Scientist: The target is a YcfA family protein from Actinomycetota: MGTKTSFPALKPAQLMAVLQREPLAYEIVRQRGSHRRLRSRNGHPDIGFSFHGGITLPPGLVRKVLVGDVGLSEDVARSLL

The starting antibody Fv is: VH: QVQLLESGAVLARPGTSVKISCKASGFIFVLYLIHWVKQRPGQGLEWIGGNFAEYGKTMYDPKFQGRVTITADTSTSTVFMELSSLRSEDTAVYYCARQTRYGLGYWGQGTLVTVSS VL: DIQMTQSPSSLSASVGDRVTITCKASQDIYDYLSWYQQKPEKAPKSLIYYASKLVDGVPSRFSGSGSGTDYTLTISSLQPEDFATYYCLQTDTLEVTFGGGTKVEIK

Here is the predicted structure of the unmutated complex.
Amino acid sequence: MGTKTSFPALKPAQLMAVLQREPLAYEIVRQRGSHRRLRSRNGHPDIGFSFHGGITLPPGLVRKVLVGDVGLSEDVARSLL
Amino acid sequence: QVQLLESGAVLARPGTSVKISCKASGFIFVLYLIHWVKQRPGQGLEWIGGNFAEYGKTMYDPKFQGRVTITADTSTSTVFMELSSLRSEDTAVYYCARQTRYGLGYWGQGTLVTVSS
Amino acid sequence: DIQMTQSPSSLSASVGDRVTITCKASQDIYDYLSWYQQKPEKAPKSLIYYASKLVDGVPSRFSGSGSGTDYTLTISSLQPEDFATYYCLQTDTLEVTFGGGTKVEIK
Repeated sequence: MGTKTSFPALKPAQLMAVLQREPLAYEIVRQRGSHRRLRSRNGHPDIGFSFHGGITLPPGLVRKVLVGDVGLSEDVARSLL
Repeated sequence: QVQLLESGAVLARPGTSVKISCKASGFIFVLYLIHWVKQRPGQGLEWIGGNFAEYGKTMYDPKFQGRVTITADTSTSTVFMELSSLRSEDTAVYYCARQTRYGLGYWGQGTLVTVSS
Repeated sequence: DIQMTQSPSSLSASVGDRVTITCKASQDIYDYLSWYQQKPEKAPKSLIYYASKLVDGVPSRFSGSGSGTDYTLTISSLQPEDFATYYCLQTDTLEVTFGGGTKVEIK
């Protein structure tokens, strides 16, 4: 086990803020209830974001959004947090 | 500070190739689209192509495809543009530019390529 | 791919005139439209982004409007420093497209 930090737990608003600020620059382009479709003005892939307020997202889900959905390498994804 | 520093002016002969560079600093290189833009003397801006390094993605305008190769070196935060089979109409200033949500707000100083007979 | 038709290609105007420049996209670009000013032997300078938002430090006499396929740059009272060439740019797609440019000349 190396010295690499795991992903943090974040509230949905905190992860949304990471997605919406530079360099990812996502915007909500469609919303139905809590289900949001995000498009990046900087050309990162379209993603979905459907998380309920008040529930802290565990580290694995934060990772899944940034690495799995956005497609970032793990080190790059951590550098945004 | 965000900076895009391009390589120096080039004088080339028709039928040869040129490779110019754009060194980036002050931002997370791999997470921004870097575009190459051509401008002939007295003429408008023309998009050549771009590079999105984190995704290994390069795009080209069809009229340049086959003659242009855009590459990136993430270890030096540098984007390159190589143009082959040079013609007189390739004489132009070549800019690199970084895309953000605000458009192309950061430009290199331009590289003059002169193709002389 | 998306085509951008900018008009006029050139115009002559006097200091104090209202200047209007248009860009038409071949399809909806959802306000992913920016405007640039370029002076000779200089890189372009950003004026307007997201169709209508003014870049910080740009004088308020510049404004952008439009939506869908039709977009307009307006200079409400032309100043001596505004004689330049103006370009629109669509960034709705990764393959971006410039308009042909509008040269604004002193009358």

Colleague: All structures and effects here come from a prediction model, with no binding measured.

Scientist: Numbering each chain sequentially, with H: for heavy, L: for light and no prefix for the target, take H:I28→V, H:L31→Q and H:R101→M together. H:I28 grazes P23 and L80, H:L31 nestles against P23, H44, V76 and L80, and H:R101 forms a salt bridge with E22. Worth it?

Colleague: Probably not; binding is predicted to fall sharply, with no reliable pose. Losing a hydrophobic anchor or a charge pair could explain it, but the replacements can't be separated.

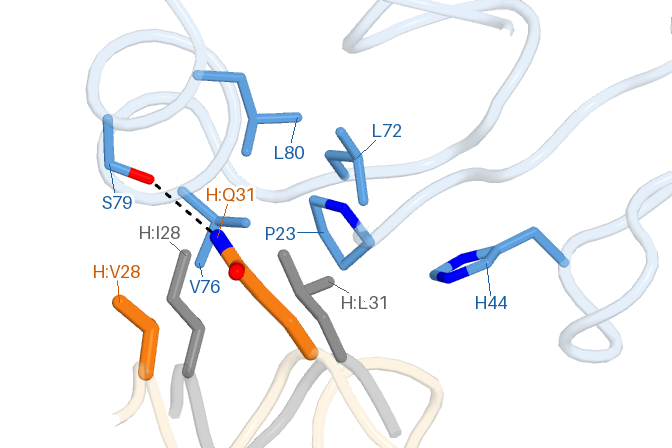
H:L31→Q and H:I28→V near P23, H44, V76 and L80, with old side chains gray, new ones orange and target residues blue. Throughout, dashed lines are the polar contacts of just the one model drawn; the discussion ignores those that don't recur across predictions.

Scientist: H:L33 in CDR-H1 just brushes N42. What is the net effect of H:L33→R?

Colleague: A large predicted loss. Arginine still only brushes N42, while contacts shift elsewhere. A long, charged side chain probably fits poorly here.

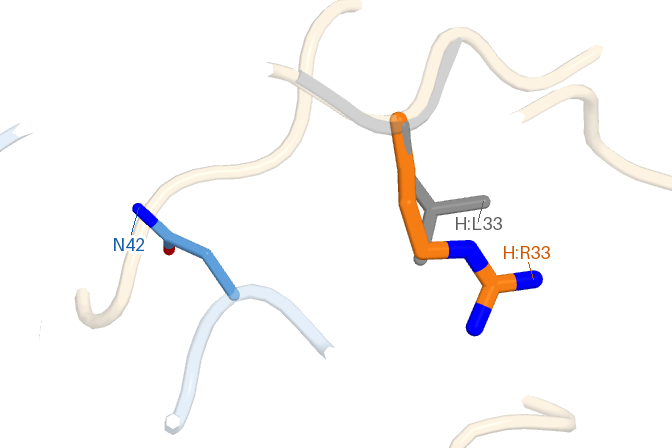
H:L33→R beside N42.

Scientist: L:Y32 in CDR-L1 rests against R41. Tighter or looser after L:Y32→E?

Colleague: Looser, the model says, although glutamate forms salt bridges with R39 and R41. Nearby E27 might repel it, but the contacts don't explain the loss.

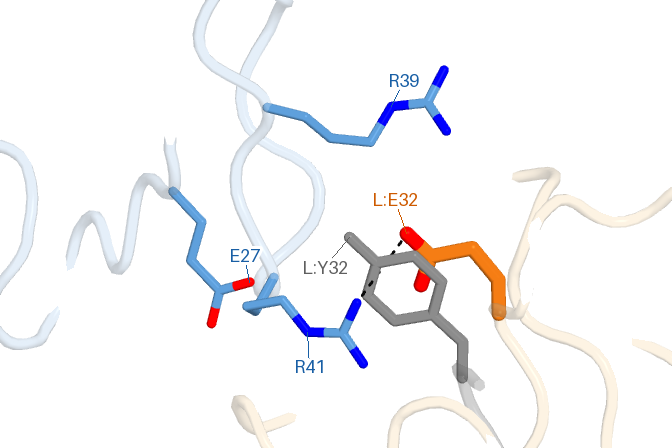
L:Y32→E with E27, R39 and R41.

Scientist: Back to H:L31, in the patch of P23, H44, V76 and L80. Is H:L31→F a stronger binder?

Colleague: No, it is predicted to be far weaker, with no trustworthy pose. Phenylalanine is also hydrophobic, so size or shape is the likely problem.

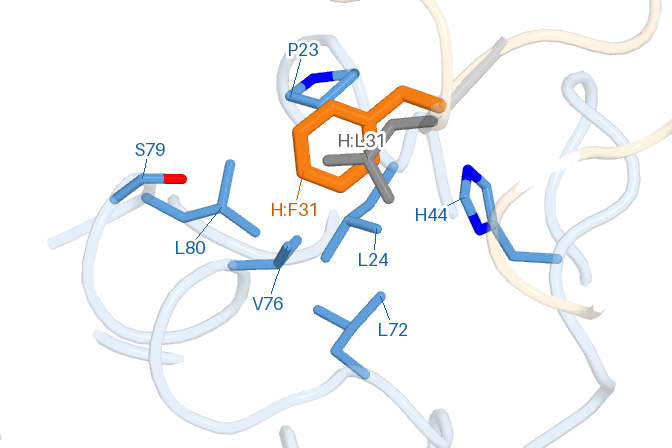
H:L31→F among P23, H44, V76 and L80.

Scientist: H:E54 in CDR-H2 hydrogen-bonds to S73 and leans on V76. True or false: with H:E54→F, the binder no longer binds as well as the reference.

Colleague: True, it is expected to bind much less well. The ring lies against G71 and L72 but offers no hydrogen bond, and neighbouring H:Y55 loses G71. It may crowd that loop.

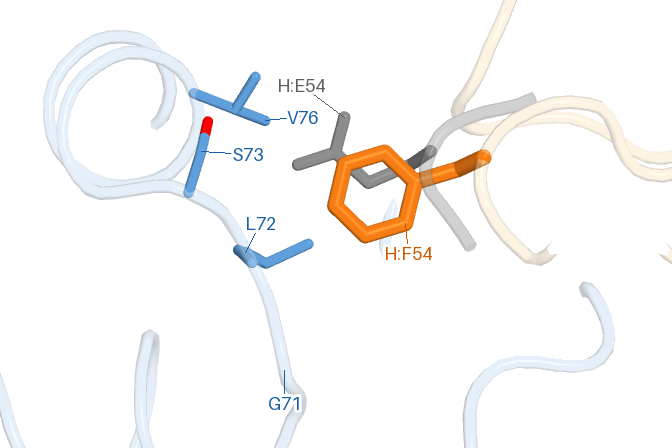
H:E54→F near G71, L72, S73 and V76.

Scientist: H:Y55 hydrogen-bonds to H44 and covers P45 and G71, while L:Y32 and L:Y50 touch R41. What are H:Y55→L, L:Y32→I and L:Y50→M together likely to do?

Colleague: Likely diminish binding greatly; the model finds no convincing pose. The rings and hydroxyls all go at once, so no single replacement can take the blame.

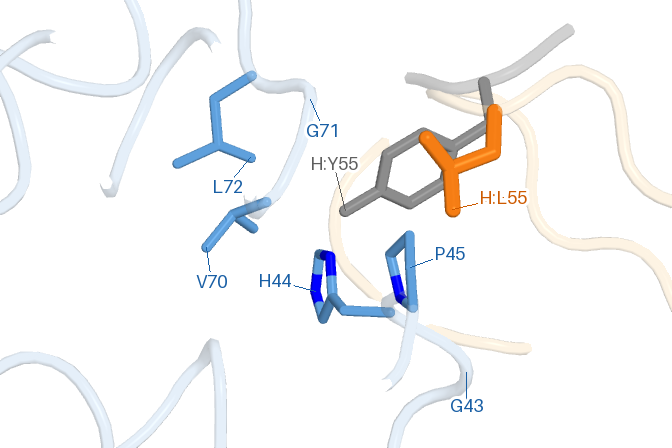
H:Y55→L near H44, P45 and G71.

Scientist: I'm thinking about H:L33→I, where leucine skims N42. Worth it?

Colleague: Probably, yes. A gain in binding is predicted, and this becomes the reference. Isoleucine lightly touches N42 and G43, and L:Y32 gains a hydrogen bond to E27. That bond also appears with H:L33→R, so a better fit of the branched, uncharged side chain seems the likelier reason.

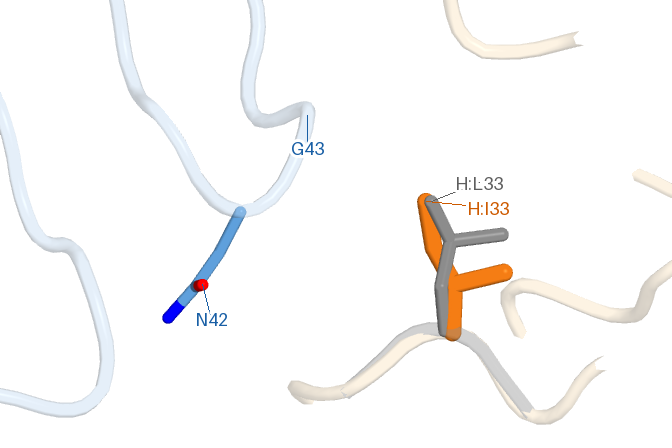
H:L33→I beside N42 and G43.

Scientist: H:F52 in CDR-H2 lies against G43 and H44. What is the net effect of H:F52→Y?

Colleague: A large computed loss. Tyrosine adds hydrogen bonds to N42 and H44, yet H:E54 slips off V76. Accommodating the hydroxyl may displace the CDR, though the contacts alone don't account for such a drop.

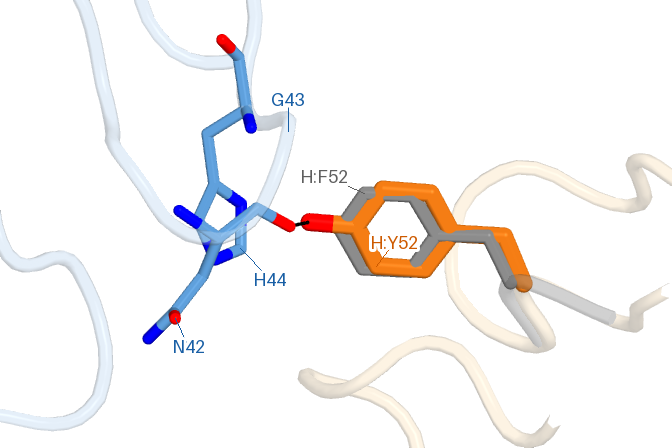
H:F52→Y with N42, G43 and H44.

Scientist: H:Y32 in CDR-H1 hydrogen-bonds to E22 and sits against P23 and N42. Tighter or looser after H:Y32→M?

Colleague: Much looser, by prediction. Methionine keeps P23 and N42 but loses the bond to E22, and H:E54 loses contacts with S73 and V76. The rigid ring and its hydroxyl probably help position the binder.

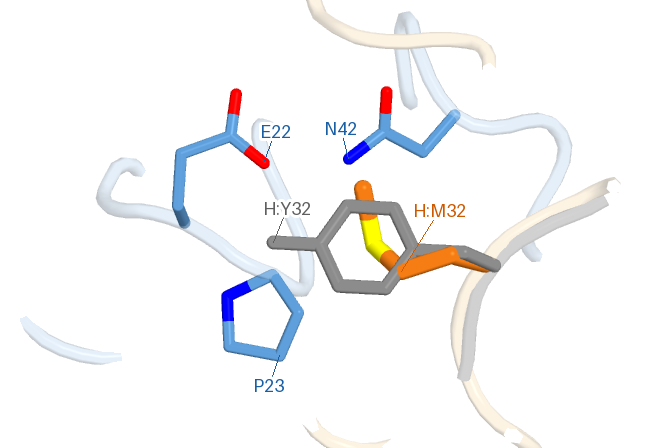
H:Y32→M with E22, P23 and N42.

Scientist: H:V30 grazes V76, H:L31 fills its hydrophobic patch, and H:F52 meets G43 and H44. Do H:V30→P, H:L31→F and H:F52→W together make a stronger binder?

Colleague: No, a far weaker one is predicted, without a dependable pose. H:L31→F is already damaging alone, so this says little about the proline or tryptophan.

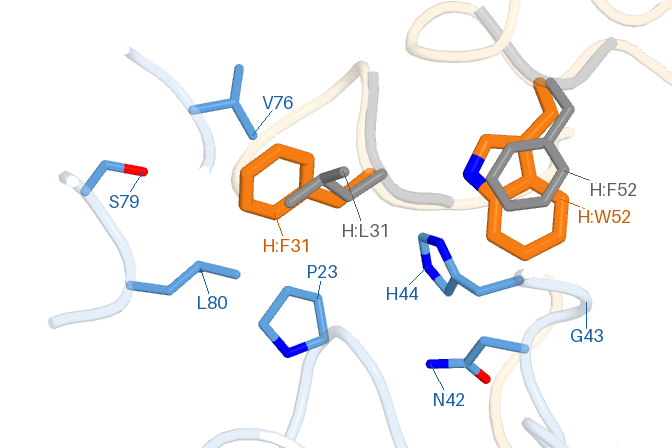
H:L31→F and H:F52→W, laid onto the earlier design's pose, near P23, G43, H44, V76 and L80.

Scientist: H:E54 still touches S73 and V76. True or false: with H:E54→N, the binder falls short of the reference.

Colleague: False; it is predicted to bind better, and becomes the reference. Asparagine gives up those contacts and hydrogen-bonds to the backbone of G71. A short amide can donate to a backbone carbonyl, as glutamate and phenylalanine side chains cannot, which may explain the gain.

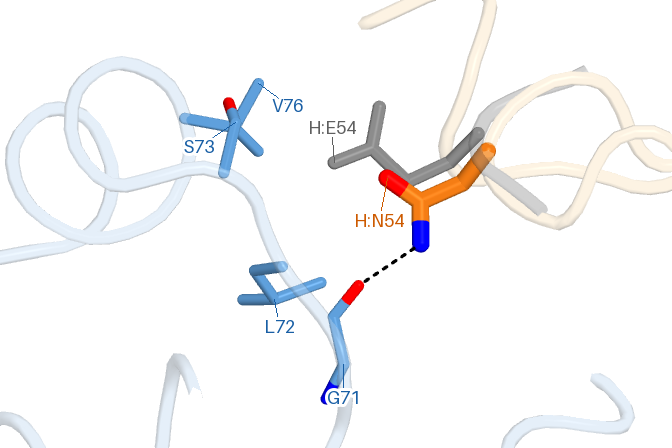
H:E54→N near G71, S73 and V76.

Scientist: L:Y30 in CDR-L1 makes only glancing contact with R39. What's L:Y30→D likely to do?

Colleague: Likely nothing to predicted binding, so the reference stays. Despite its opposite charge, aspartate finds no lasting contact with R39. The position seems peripheral.

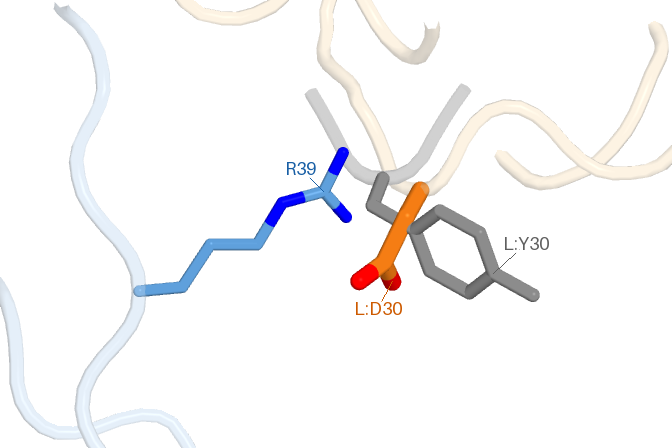
L:Y30→D near R39.

Scientist: L:Y32 now rests against both R39 and R41. Is L:Y32→A worth it?

Colleague: Not for binding; little change is expected, and we keep tyrosine. Alanine hardly reaches R41, while the backbone of L:Y30 gains a hydrogen bond to it. The ring looks dispensable, suggesting that glutamate's earlier penalty comes from what it adds.

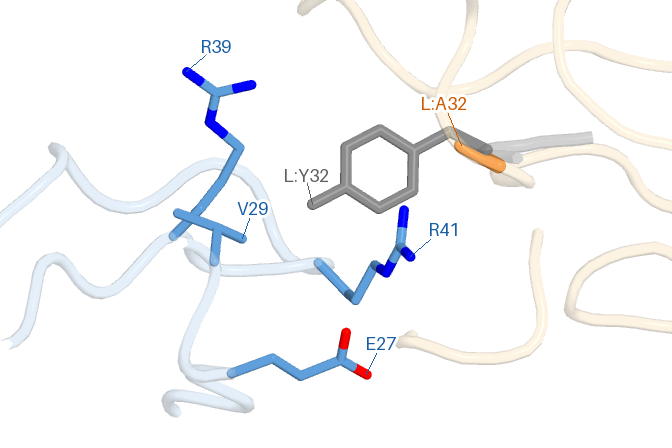
L:Y32→A with E27, R39 and R41.

Scientist: H:Y55 hydrogen-bonds to H44 and the V70 backbone, and lies against H44, P45 and G71. What is the net effect of H:Y55→F?

Colleague: A net loss in predicted binding. Phenylalanine keeps only P45, and some light-chain contacts with R39 and R41 go too. Only the hydroxyl is removed, so its bonds probably hold the ring in place.

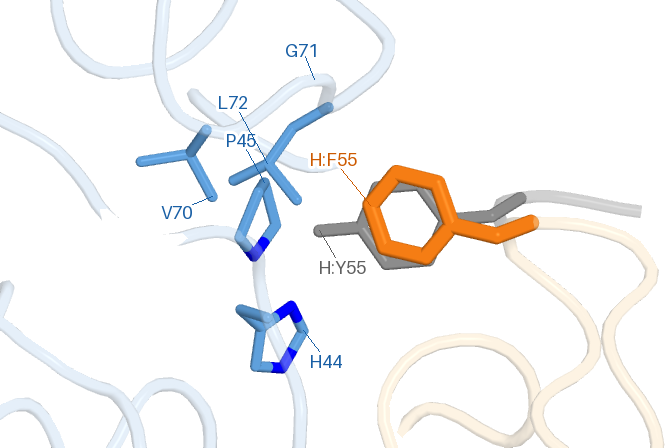
H:Y55→F with H44, P45, V70 and G71.

Scientist: H:F52 contacts G43 and H44, H:T100 in CDR-H3 brushes E22, R41 and N42, and L:D31 grazes R41. Tighter or looser after H:F52→L, H:T100→S and L:D31→N?

Colleague: Tighter, the model predicts, and all three enter the reference. Leucine keeps G43, serine skims E22 and N42, and asparagine has no stable contact. H:I33 settles against N42, H:R101 gains a salt bridge with E27, and the L:T91 backbone bonds to R41. Meanwhile L:Y32 and L:D92 lose R39, and L:Y50 loses R41. Smaller side chains may allow closer seating, but no one replacement can be credited.

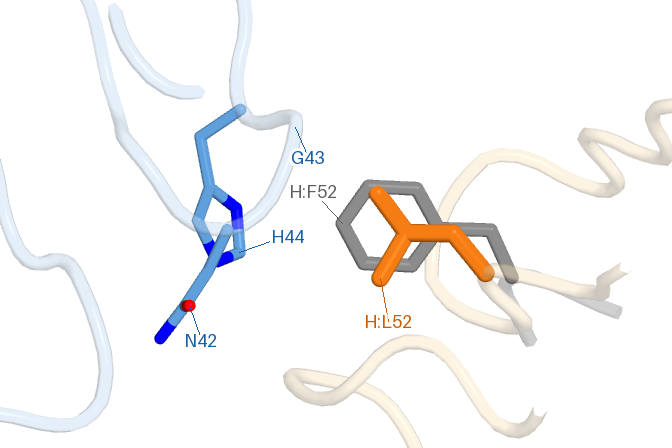
H:F52→L beside N42, G43 and H44.

Scientist: L:D92 in CDR-L3 now hydrogen-bonds to R41 through its backbone. Is L:D92→L a stronger binder?

Colleague: No, it is predicted to bind about as well, so aspartate stays. Leucine only grazes R41, suggesting that neither the charge nor that bond is essential.

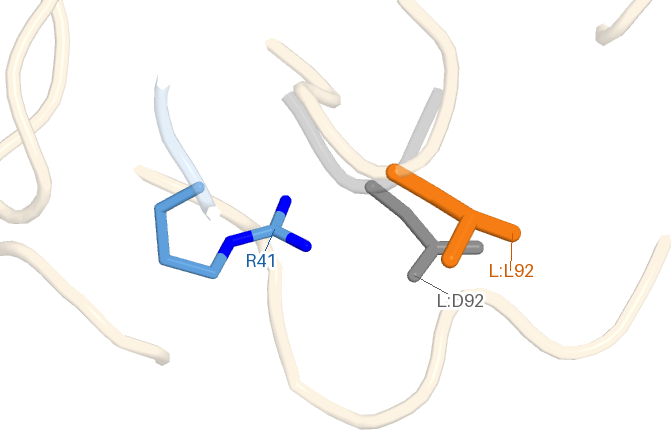
L:D92→L beside R41.

Scientist: Which design comes out best overall?

Colleague: The one carrying H:L33→I, H:F52→L, H:E54→N, H:T100→S and L:D31→N. It has a confidently modelled interface and is predicted to bind far better than the start.

Its sequence is: VH: QVQLLESGAVLARPGTSVKISCKASGFIFVLYIIHWVKQRPGQGLEWIGGNLANYGKTMYDPKFQGRVTITADTSTSTVFMELSSLRSEDTAVYYCARQSRYGLGYWGQGTLVTVSS VL: DIQMTQSPSSLSASVGDRVTITCKASQDIYNYLSWYQQKPEKAPKSLIYYASKLVDGVPSRFSGSGSGTDYTLTISSLQPEDFATYYCLQTDTLEVTFGGGTKVEIK

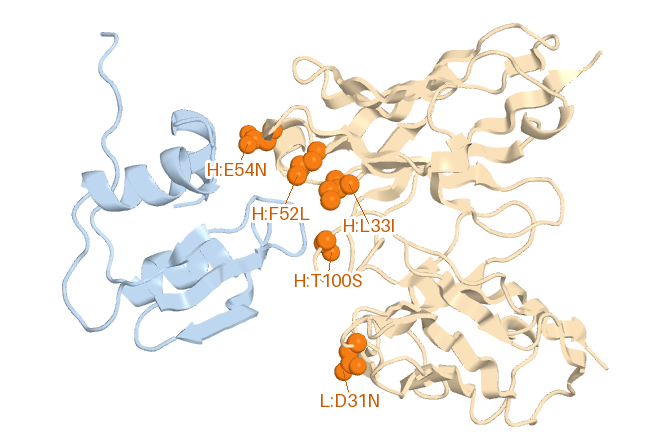
The whole final complex, with the target pale blue, the binder pale orange and side chains that differ from the start as orange spheres.

Scientist: So what does this target want from a binder?

Colleague: The predictions favor an interface carried mainly by the heavy chain. They keep leucine at H:31 against P23, H44, V76 and L80, and tyrosines at H:32 and H:55, whose hydroxyls reach E22 and H44. They prefer compact hydrophobic side chains beside N42 and G43: isoleucine at H:33 and, with less certainty, leucine at H:52. A short amide suits H:54, facing the G71 backbone. H:R101 pairs with E22 and E27, and H:Q99 bonds to the R41 backbone, though neither is tested alone.

Light-chain positions L:30, L:32 and L:92 appear more forgiving. The predictions argue against phenylalanine at H:31 or H:54, arginine at H:33, tyrosine at H:52 and glutamate at L:32. On this surface, extra hydrogen bonds or salt bridges seem to help only when the side chain also fits.